Interviewer: The target is a YCII-related domain-containing protein from Acetobacteraceae.

Target sequence: MPQYVVIAWDGTDAGAPARRLAARPAHLDNVAPMVEAGRLKIGGAIVDEAGGMIGSVCILDVASREELDHWLATDPYVTGKVWQKIEVHPMRIAVQARHG

Starting antibody Fv, with heavy (H:) and light (L:) chains each numbered sequentially: VH: DVQLQESGPSLVKPSQTLSLTCSVTGDSIAGQFWSWIRKFPGNRLEYMGYVKSEELIFYNPSLKSRISITRDTSKNQYYLDLNSVTTEDTATYYCANLSKDYWGQGTLVTVSA VL: DIVLTQSPATLSVTPGNSVSLSCRASQSIFDNLHWYQQKSHESPRLLIKFASTLVSGIPSRFSGSGSGTDFTLSINSVETEDFGMYFCQQVLTQLRTFGGGTKLEIK

Structure prediction before any mutation:
Amino acid sequence: MPQYVVIAWDGTDAGAPARRLAARPAHLDNVAPMVEAGRLKIGGAIVDEAGGMIGSVCILDVASREELDHWLATDPYVTGKVWQKIEVHPMRIAVQARHG
Amino acid sequence: DVQLQESGPSLVKPSQTLSLTCSVTGDSIAGQFWSWIRKFPGNRLEYMGYVKSEELIFYNPSLKSRISITRDTSKNQYYLDLNSVTTEDTATYYCANLSKDYWGQGTLVTVSA
Amino acid sequence: DIVLTQSPATLSVTPGNSVSLSCRASQSIFDNLHWYQQKSHESPRLLIKFASTLVSGIPSRFSGSGSGTDFTLSINSVETEDFGMYFCQQVLTQLRTFGGGTKLEIK
């Protein structure tokens, strides 16, 4: 199963935090199937020193890069201009903690 | 050994609220997705929605104005409320954790005047 | 909504013969298709996840194939315990949708 890391950065303008807050409920709805299926292994926000969300990291299993690209084209963080720079890298999980 | 058990009334009158409880034993409901699915006469299955947390709930849009799915982690239970039922809501109702293939045995609820 | 169309509606087979059940999606769901079996008076049982992954404990005579919009569940050498309903389910979206089912019955 191909694995990818997605590293996504929010805009740096003053409106970026508000766009993330507005889109977050729809984003969580959109990723929920992958979370439930165990295909989104890790999902989280990148935070600055004050704890403000400035980006996201997702580590996921997908059937193909085509499926990943479909998700990235349709996710509310993309369509809502929350994520303005996105990196996608193939990867392999080597070590994973079992803490809840 | 994980078990799911639906409980609630088997007969509900039209316009009333259908309320069901799913009791889960052998695993904690915290941090997992817990679904309701119903099977109509004629074997059609309909996904109703899930709860994972107060911030992560999904309802089938066809039911959104009438449905509520909630949980109580201290009792290890989650719940279905379906308001304003009609005879078209007559079905066997299942609670389930789809990712782990946990299902209750199903409970038939008949909506009849 | 993503519509799943199962065919045939009923499939009659003599035990020992092999069968294939079809599920077609109204749009590409990649590999996001599960297959369930439901026997009379039982809850659904997951057989195949993600189009082709056999669930632990399910007999190897069951297999799944396909991607995109066209999917097949195959049962090699049907046994009497296999008779019942078979449903496909798409898991791409929050609104899971099920096919209408195929009834597998003795010929």
């Amino acid at each position: 199963m191909p694995q990818y890391v997605v590293i996504a950065w929010d805009g740096t303008d003053a409106g970026a935090p508000a766009r993330r807050l507005a889109a977050r409920p729809a984003h969580l709805d959109n990723v929920a199937p992958m979370v439930e299926a165990g295909r989104l292994k890790i999902g989280g926000a990148i935070v600055d020193e004050a704890g403000g969300m400035i980006g996201s990291v997702c580590i996921l299993d997908v059937a193909s890069r085509e499926e990943l690209d479909h998700w990235l084209a349709t996710d509310p963080y993309v369509t809502g201009k929350v994520w303005q720079k996105i990196e996608v890298h193939p990867m392999r999980i080597a070590v994973q903690a079992r803490h809840g | 050994d994980v078990q799911l058990q639906e409980s609630g009334p088997s007969l509900v009158k039209p316009s009333q609220t259908l309320s069901l409880t799913c009791s889960v034993t052998g695993d904690s409901i915290a941090g997992q997705f817990w679904s309701w699915i119903r099977k109509f006469p004629g074997n059609r299955l309909e996904y109703m929605g899930y709860v994972k947390s107060e911030e992560l709930i999904f309802y089938n849009p066809s039911l959104k104005s009438r449905i509520s799915i909630t949980r109580d982690t201290s009792k290890n239970q989650y719940y279905l409320d379906l308001n304003s039922v009609t005879t078209e809501d007559t079905a066997t109702y299942y609670c389930a954790n789809l990712s782990k293939d946990y299902w209750g045995q199903g409970t038939l609820v008949t909506v009849s005047a | 909504d993503i519509v799943l169309t199962q065919s045939p509606a009923t499939l009659s087979v003599t035990p020992g013969n092999s069968v294939s059940l079809s599920c077609r999606a109204s749009q590409s769901i990649f590999d996001n298709l599960h297959w369930y079996q439901q026997k009379s008076h039982e809850s659904p049982r997951l057989l195949i996840k993600f189009a082709s992954t056999l669930v632990s404990g399910i007999p190897s005579r069951f297999s799944g194939s396909g991607s995109g919009t066209d999917f097949t569940l195959s049962i090699n050498s049907v046994e009497t315990e296999d008779f019942g309903m078979y449903f496909c389910q798409q898991v791409l979206t929050q609104l899971r949708t099920f096919g209408g089912g195929t009834k597998l019955e003795i010929k």

Designer: Every structure and binding effect discussed here is predicted by computation, not measured.

Interviewer: Take L:V91S/L:L92Y. Both old residues graze the target's Pro33, and L:Leu92 also brushes Glu67.

Designer: Predicted affinity is essentially unchanged, so the start remains the baseline. L:Ser91 still grazes Pro33, while L:Tyr92 lies against the target's His70 and hydrogen-bonds to it, without net benefit.

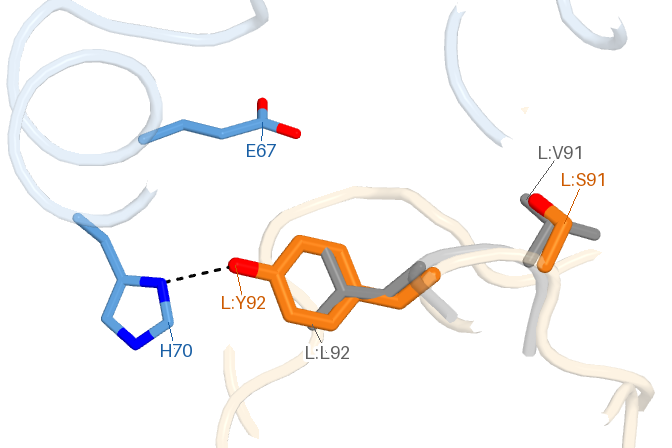
L:L92Y and L:V91S near Glu67 and His70, with old side chains gray, new ones orange and target residues blue. Dashes in these pictures mark polar contacts in a single prediction; the text counts only contacts that most of the models share.

Interviewer: What about L:L92F alone, replacing that same lightly touching leucine?

Designer: It comes out behind in the prediction, with no reliable pose. Phenylalanine lacks tyrosine's hydroxyl, which may matter near His70, though the tyrosine mutant also carries L:Ser91.

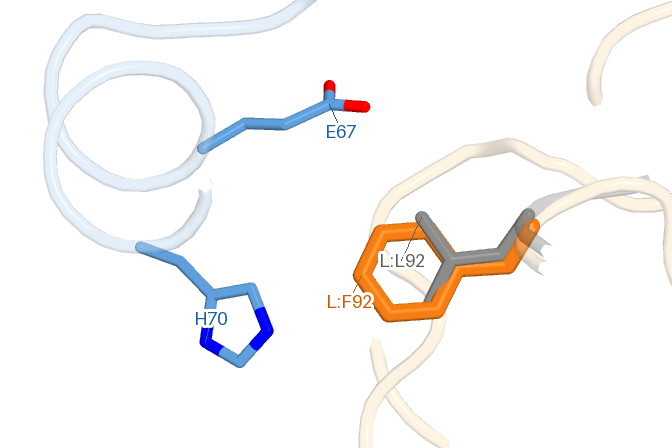
L:L92F near the target's Glu67 and His70.

Interviewer: H:F58L changes a heavy-chain CDR2 residue with no consistent target contact.

Designer: It is a far poorer predicted binder, and its placement is uncertain. Contacts don't explain this; perhaps the ring supports neighboring loops.

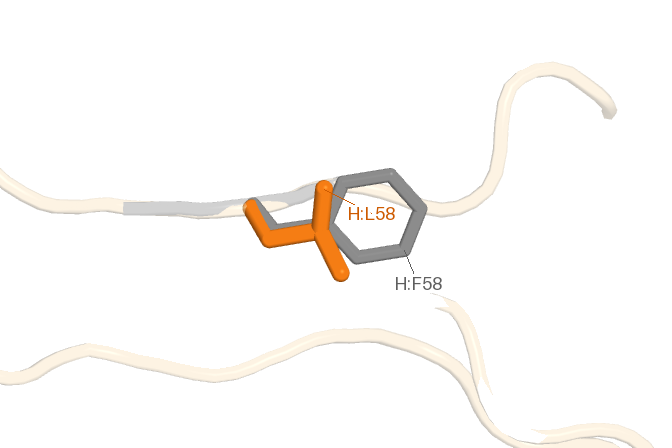
H:F58L overlaid on the baseline pose, with no target residue close enough to draw.

Interviewer: And H:F33G/L:D31N? H:Phe33 rests on the target's helical Ala32, Val35 and Glu36. L:Asp31 forms a salt bridge with Arg39, touches Ala63 and sits near the like-charged Glu67.

Designer: Predicted affinity decreases sharply, and no dependable pose emerges. Glycine removes the packing surface and asparagine removes the bridging charge, so either could be responsible.

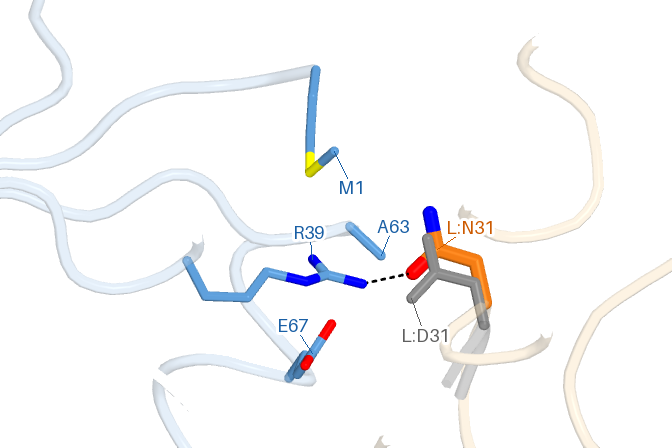
L:D31N among the target's Met1, Arg39, Ala63 and Glu67.

Interviewer: H:F33I/L:L92S replaces that same helix-facing ring, along with the leucine skimming Pro33 and Glu67.

Designer: The pair is computed to be very unfavorable, leaving the docking unresolved. Branched isoleucine may not cover the helix as a flat ring does, though the serine could contribute.

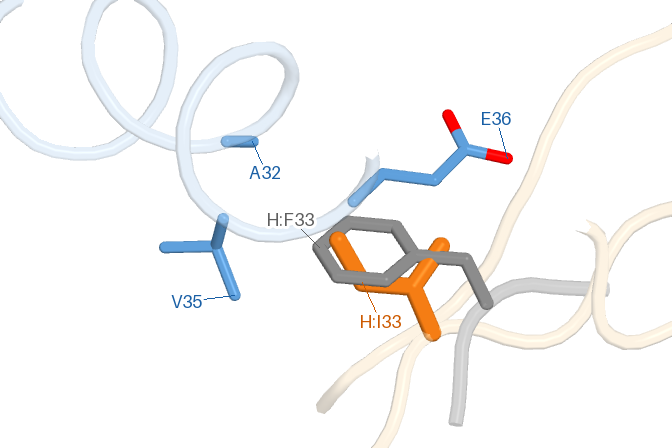
H:F33I beside the target's Ala32, Val35 and Glu36.

Interviewer: How does L:F30D fare? L:Phe30 lies against the target's Glu66, Glu67 and His70, on another helix.

Designer: It falls far behind in the prediction, without a trustworthy pose. Aspartate gives up the ring and would put negative charge beside two glutamates, probably repelling them.

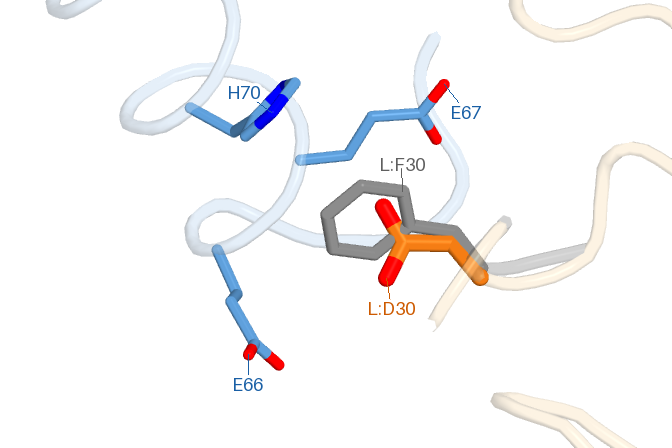
L:F30D overlaid on the baseline pose, near the target's Glu66, Glu67 and His70.

Interviewer: Consider H:I57P/L:D31S. H:Ile57 just reaches the target's Asp29, and L:Asp31 pairs with Arg39.

Designer: Together they are predicted to destabilize the complex greatly, and no clear arrangement results. Serine cannot keep the salt bridge, and proline may distort heavy-chain CDR2.

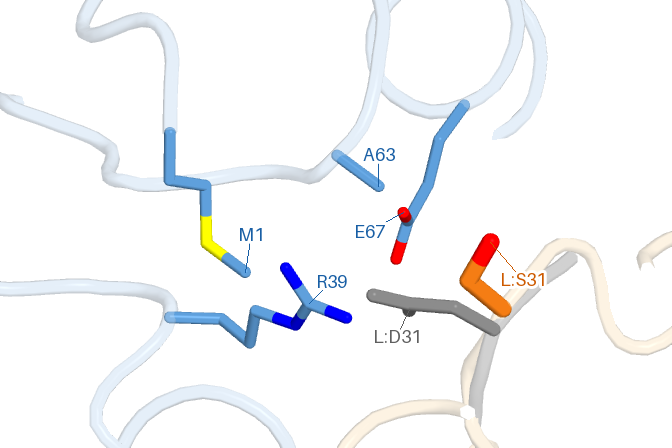
L:D31S with the target's Met1, Arg39, Ala63 and Glu67.

Interviewer: In H:L56I/L:V55L, the old H:Leu56 leans on the target's Leu28, while L:Val55 has no lasting contact.

Designer: Predicted affinity drops steeply, with the pose in doubt. The contacts offer little explanation for such conservative swaps, and I can't separate their effects.

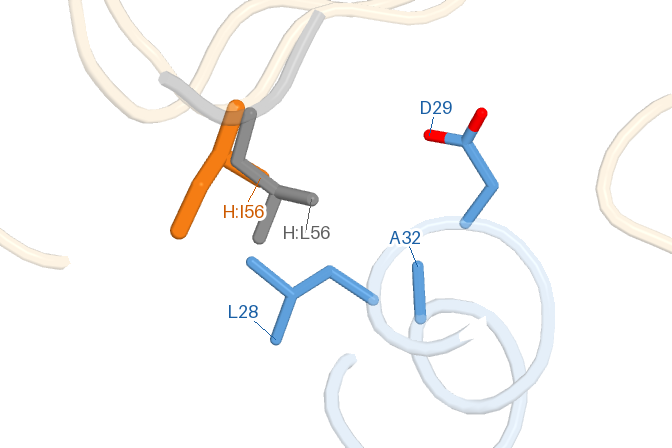
H:L56I overlaid on the baseline pose, near the target's Leu28, Asp29 and Ala32.

Interviewer: H:F33I/L:R96H alters two neighbors of the target's Glu36: the ring lying against it and the arginine forming a salt bridge with it.

Designer: This is a much poorer predicted binder, with no settled orientation. Histidine is shorter and mostly neutral, so the bridge is probably lost along with the ring's packing.

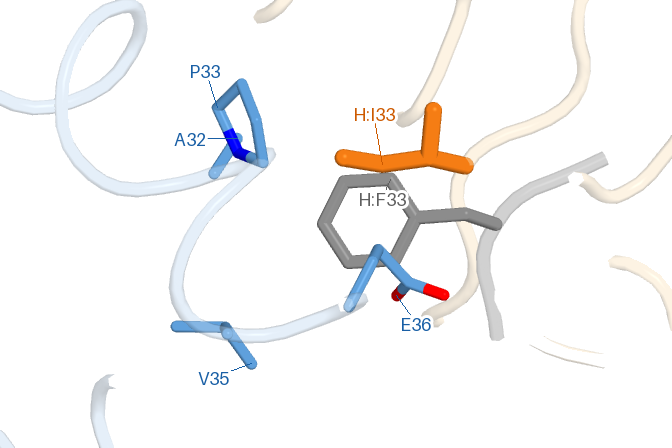
H:F33I by the target's Ala32, Pro33, Val35 and Glu36.

Interviewer: L:F30Y adds a hydroxyl to the ring covering Glu66, Glu67 and His70.

Designer: That is computed to be strongly unfavorable, and the binder isn't placed reliably. The hydroxyl may crowd the helix or be costly to bury. With aspartate also disfavored, this spot seems to prefer a nonpolar ring.

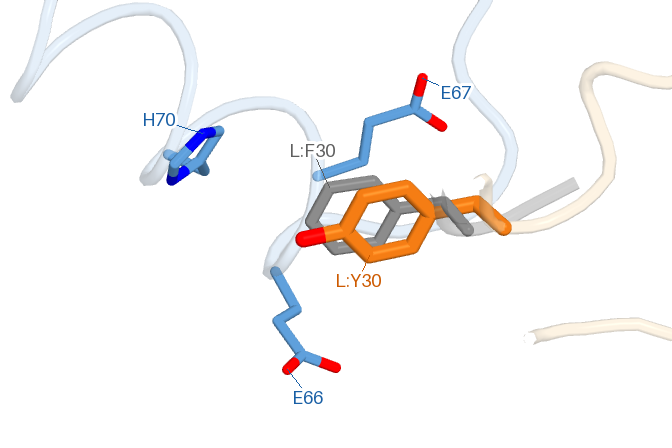
L:F30Y beside the target's Glu66, Glu67 and His70.

Interviewer: What happens with H:L56P/L:V91P, where the old residues pack against Leu28 and graze Pro33, respectively?

Designer: The prediction is about level, and the baseline stays. H:Pro56 gives up Leu28 and brushes Asp29, while L:Pro91 still skims Pro33. The Leu28 contact therefore looks dispensable, at least in this pairing.

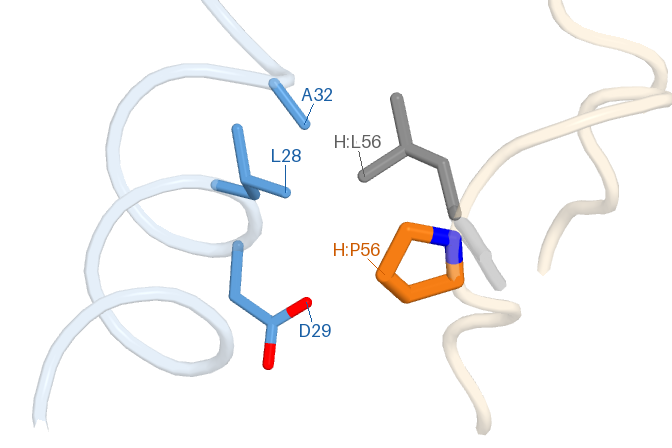
H:L56P near the target's Leu28, Asp29 and Ala32.

Interviewer: H:F33W/L:D31S enlarges the ring on Ala32, Val35 and Glu36, and again replaces Arg39's partner.

Designer: It comes out far behind in the prediction, with no convincing pose. Tryptophan may be too bulky, but losing the salt bridge could suffice.

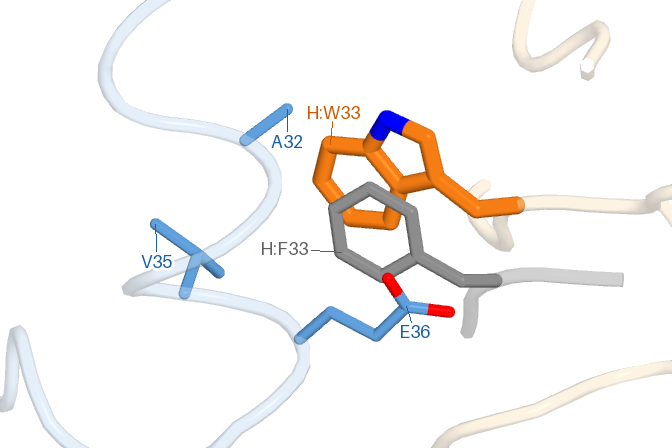
H:F33W beside the target's Ala32, Val35 and Glu36.

Interviewer: And L:F50Y? L:Phe50, in light-chain CDR2, contacts the target's Ala37 and Arg39.

Designer: Predicted affinity decreases greatly, and the binding geometry becomes uncertain. Where the helix gives way to a loop, the target may have no room or partner for a hydroxyl.

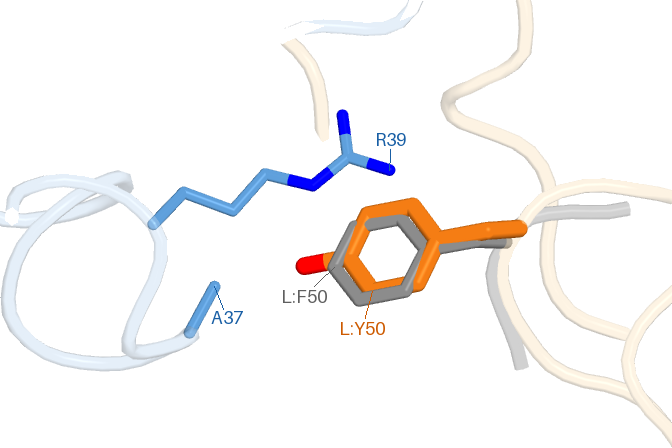
L:F50Y beside the target's Ala37 and Arg39.

Interviewer: H:Y50G/L:F50R replaces that same ring, plus a heavy-chain tyrosine that only skims the target's Ala32.

Designer: These mutations are predicted to destabilize the complex, and no firm pose appears. Arginine would bring like charge to Arg39, while glycine might leave a cavity.

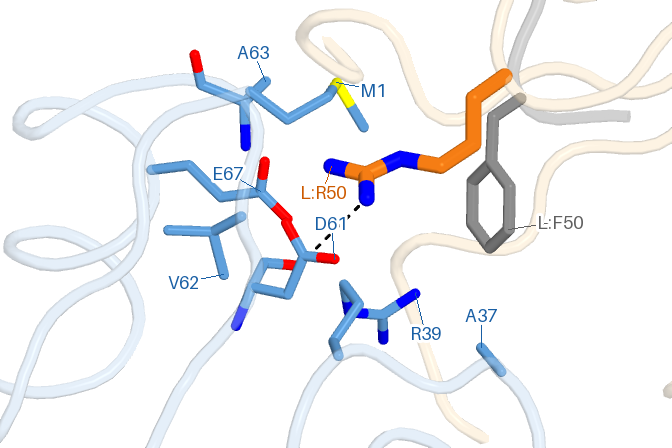
L:F50R among the target's Met1, Ala37, Arg39, Asp61, Val62, Ala63 and Glu67.

Interviewer: Try H:Y50N/L:V91S, at the residues lightly touching Ala32 and Pro33.

Designer: This mutant is a better predicted binder and becomes the baseline. H:Asn50 grazes Glu36, L:Ser91 grazes Pro33, and L:Phe50 loses its packing against Ala37. Those contacts don't explain the gain. Smaller polar residues may let the helix settle better, but neither mutation appears alone.

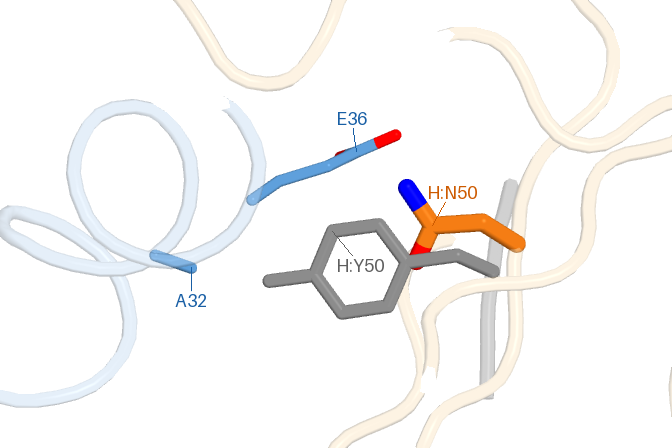
H:Y50N near the target's Ala32 and Glu36.

Interviewer: On that baseline, what about L:D31M/L:Q94W? L:Asp31 still bridges to Arg39, and L:Gln94 lies against Asp29, Ala32 and Pro33.

Designer: The combination is computed to be highly unfavorable, with no credible pose. Methionine cannot form the salt bridge, and tryptophan may crowd the helix.

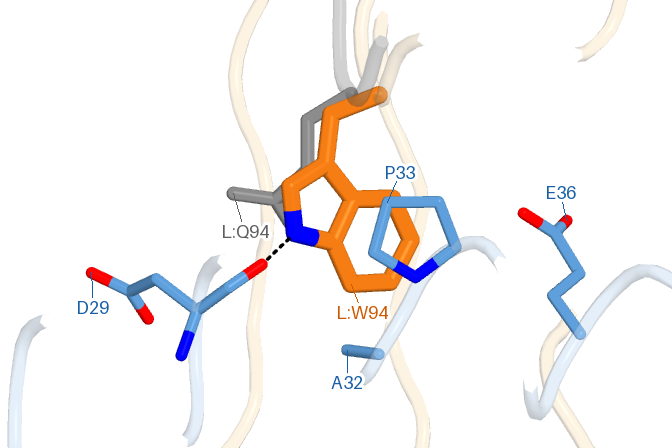
L:Q94W near the target's Asp29, Ala32, Pro33 and Glu36.

Interviewer: L:Q94N shortens that same glutamine on Asp29, Ala32 and Pro33 by one carbon.

Designer: Predicted affinity increases greatly, making this the baseline. L:Asn94 hydrogen-bonds to Asp29 and keeps its packing on Pro33, and H:Phe58 now rests against Asp29 too. The shorter amide probably fits the hydrogen bond better and lets the ring approach.

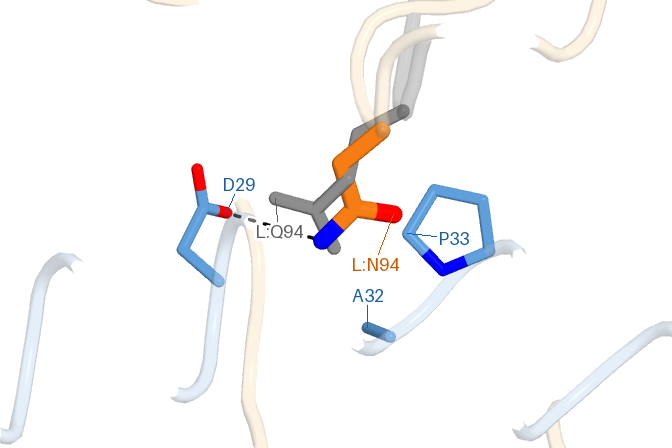
L:Q94N beside the target's Asp29, Ala32 and Pro33.

Interviewer: Which design is best overall?

Designer: The one carrying H:Y50N/L:V91S/L:Q94N. It is a far better predicted binder than the start, with a confidently modelled interface in which L:Phe50 again packs against Ala37.

Its sequence: VH: DVQLQESGPSLVKPSQTLSLTCSVTGDSIAGQFWSWIRKFPGNRLEYMGNVKSEELIFYNPSLKSRISITRDTSKNQYYLDLNSVTTEDTATYYCANLSKDYWGQGTLVTVSA VL: DIVLTQSPATLSVTPGNSVSLSCRASQSIFDNLHWYQQKSHESPRLLIKFASTLVSGIPSRFSGSGSGTDFTLSINSVETEDFGMYFCQQSLTNLRTFGGGTKLEIK

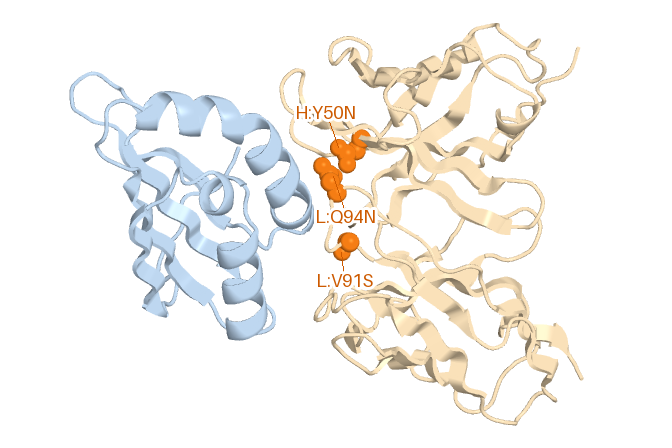
The final complex, with the target pale blue, the binder pale orange and side chains differing from the start as orange spheres.

Interviewer: What does this target want from a binder?

Designer: The predictions favor phenylalanines against its helices: H:Phe33 on Ala32, Val35 and Glu36; L:Phe30 on Glu66, Glu67 and His70; L:Phe50 on Ala37 and Arg39; and H:Phe58 on Asp29. They also favor keeping the salt bridges from L:Asp31 to Arg39 and L:Arg96 to Glu36, although those residues and H:Phe33 change only in double mutants.

A short amide, L:Asn94, suits Asp29, and the small polar pair H:Asn50 and L:Ser91 is favored beside the same helix. The hydrogen bond from L:Asn32 to Glu67 and the packing of H:Ser99 on Glu36 persist but go untested. The predictions argue against adding hydroxyls to L:Phe30 or L:Phe50, replacing H:Phe58 with leucine, or bringing like charges to the target's glutamates and Arg39.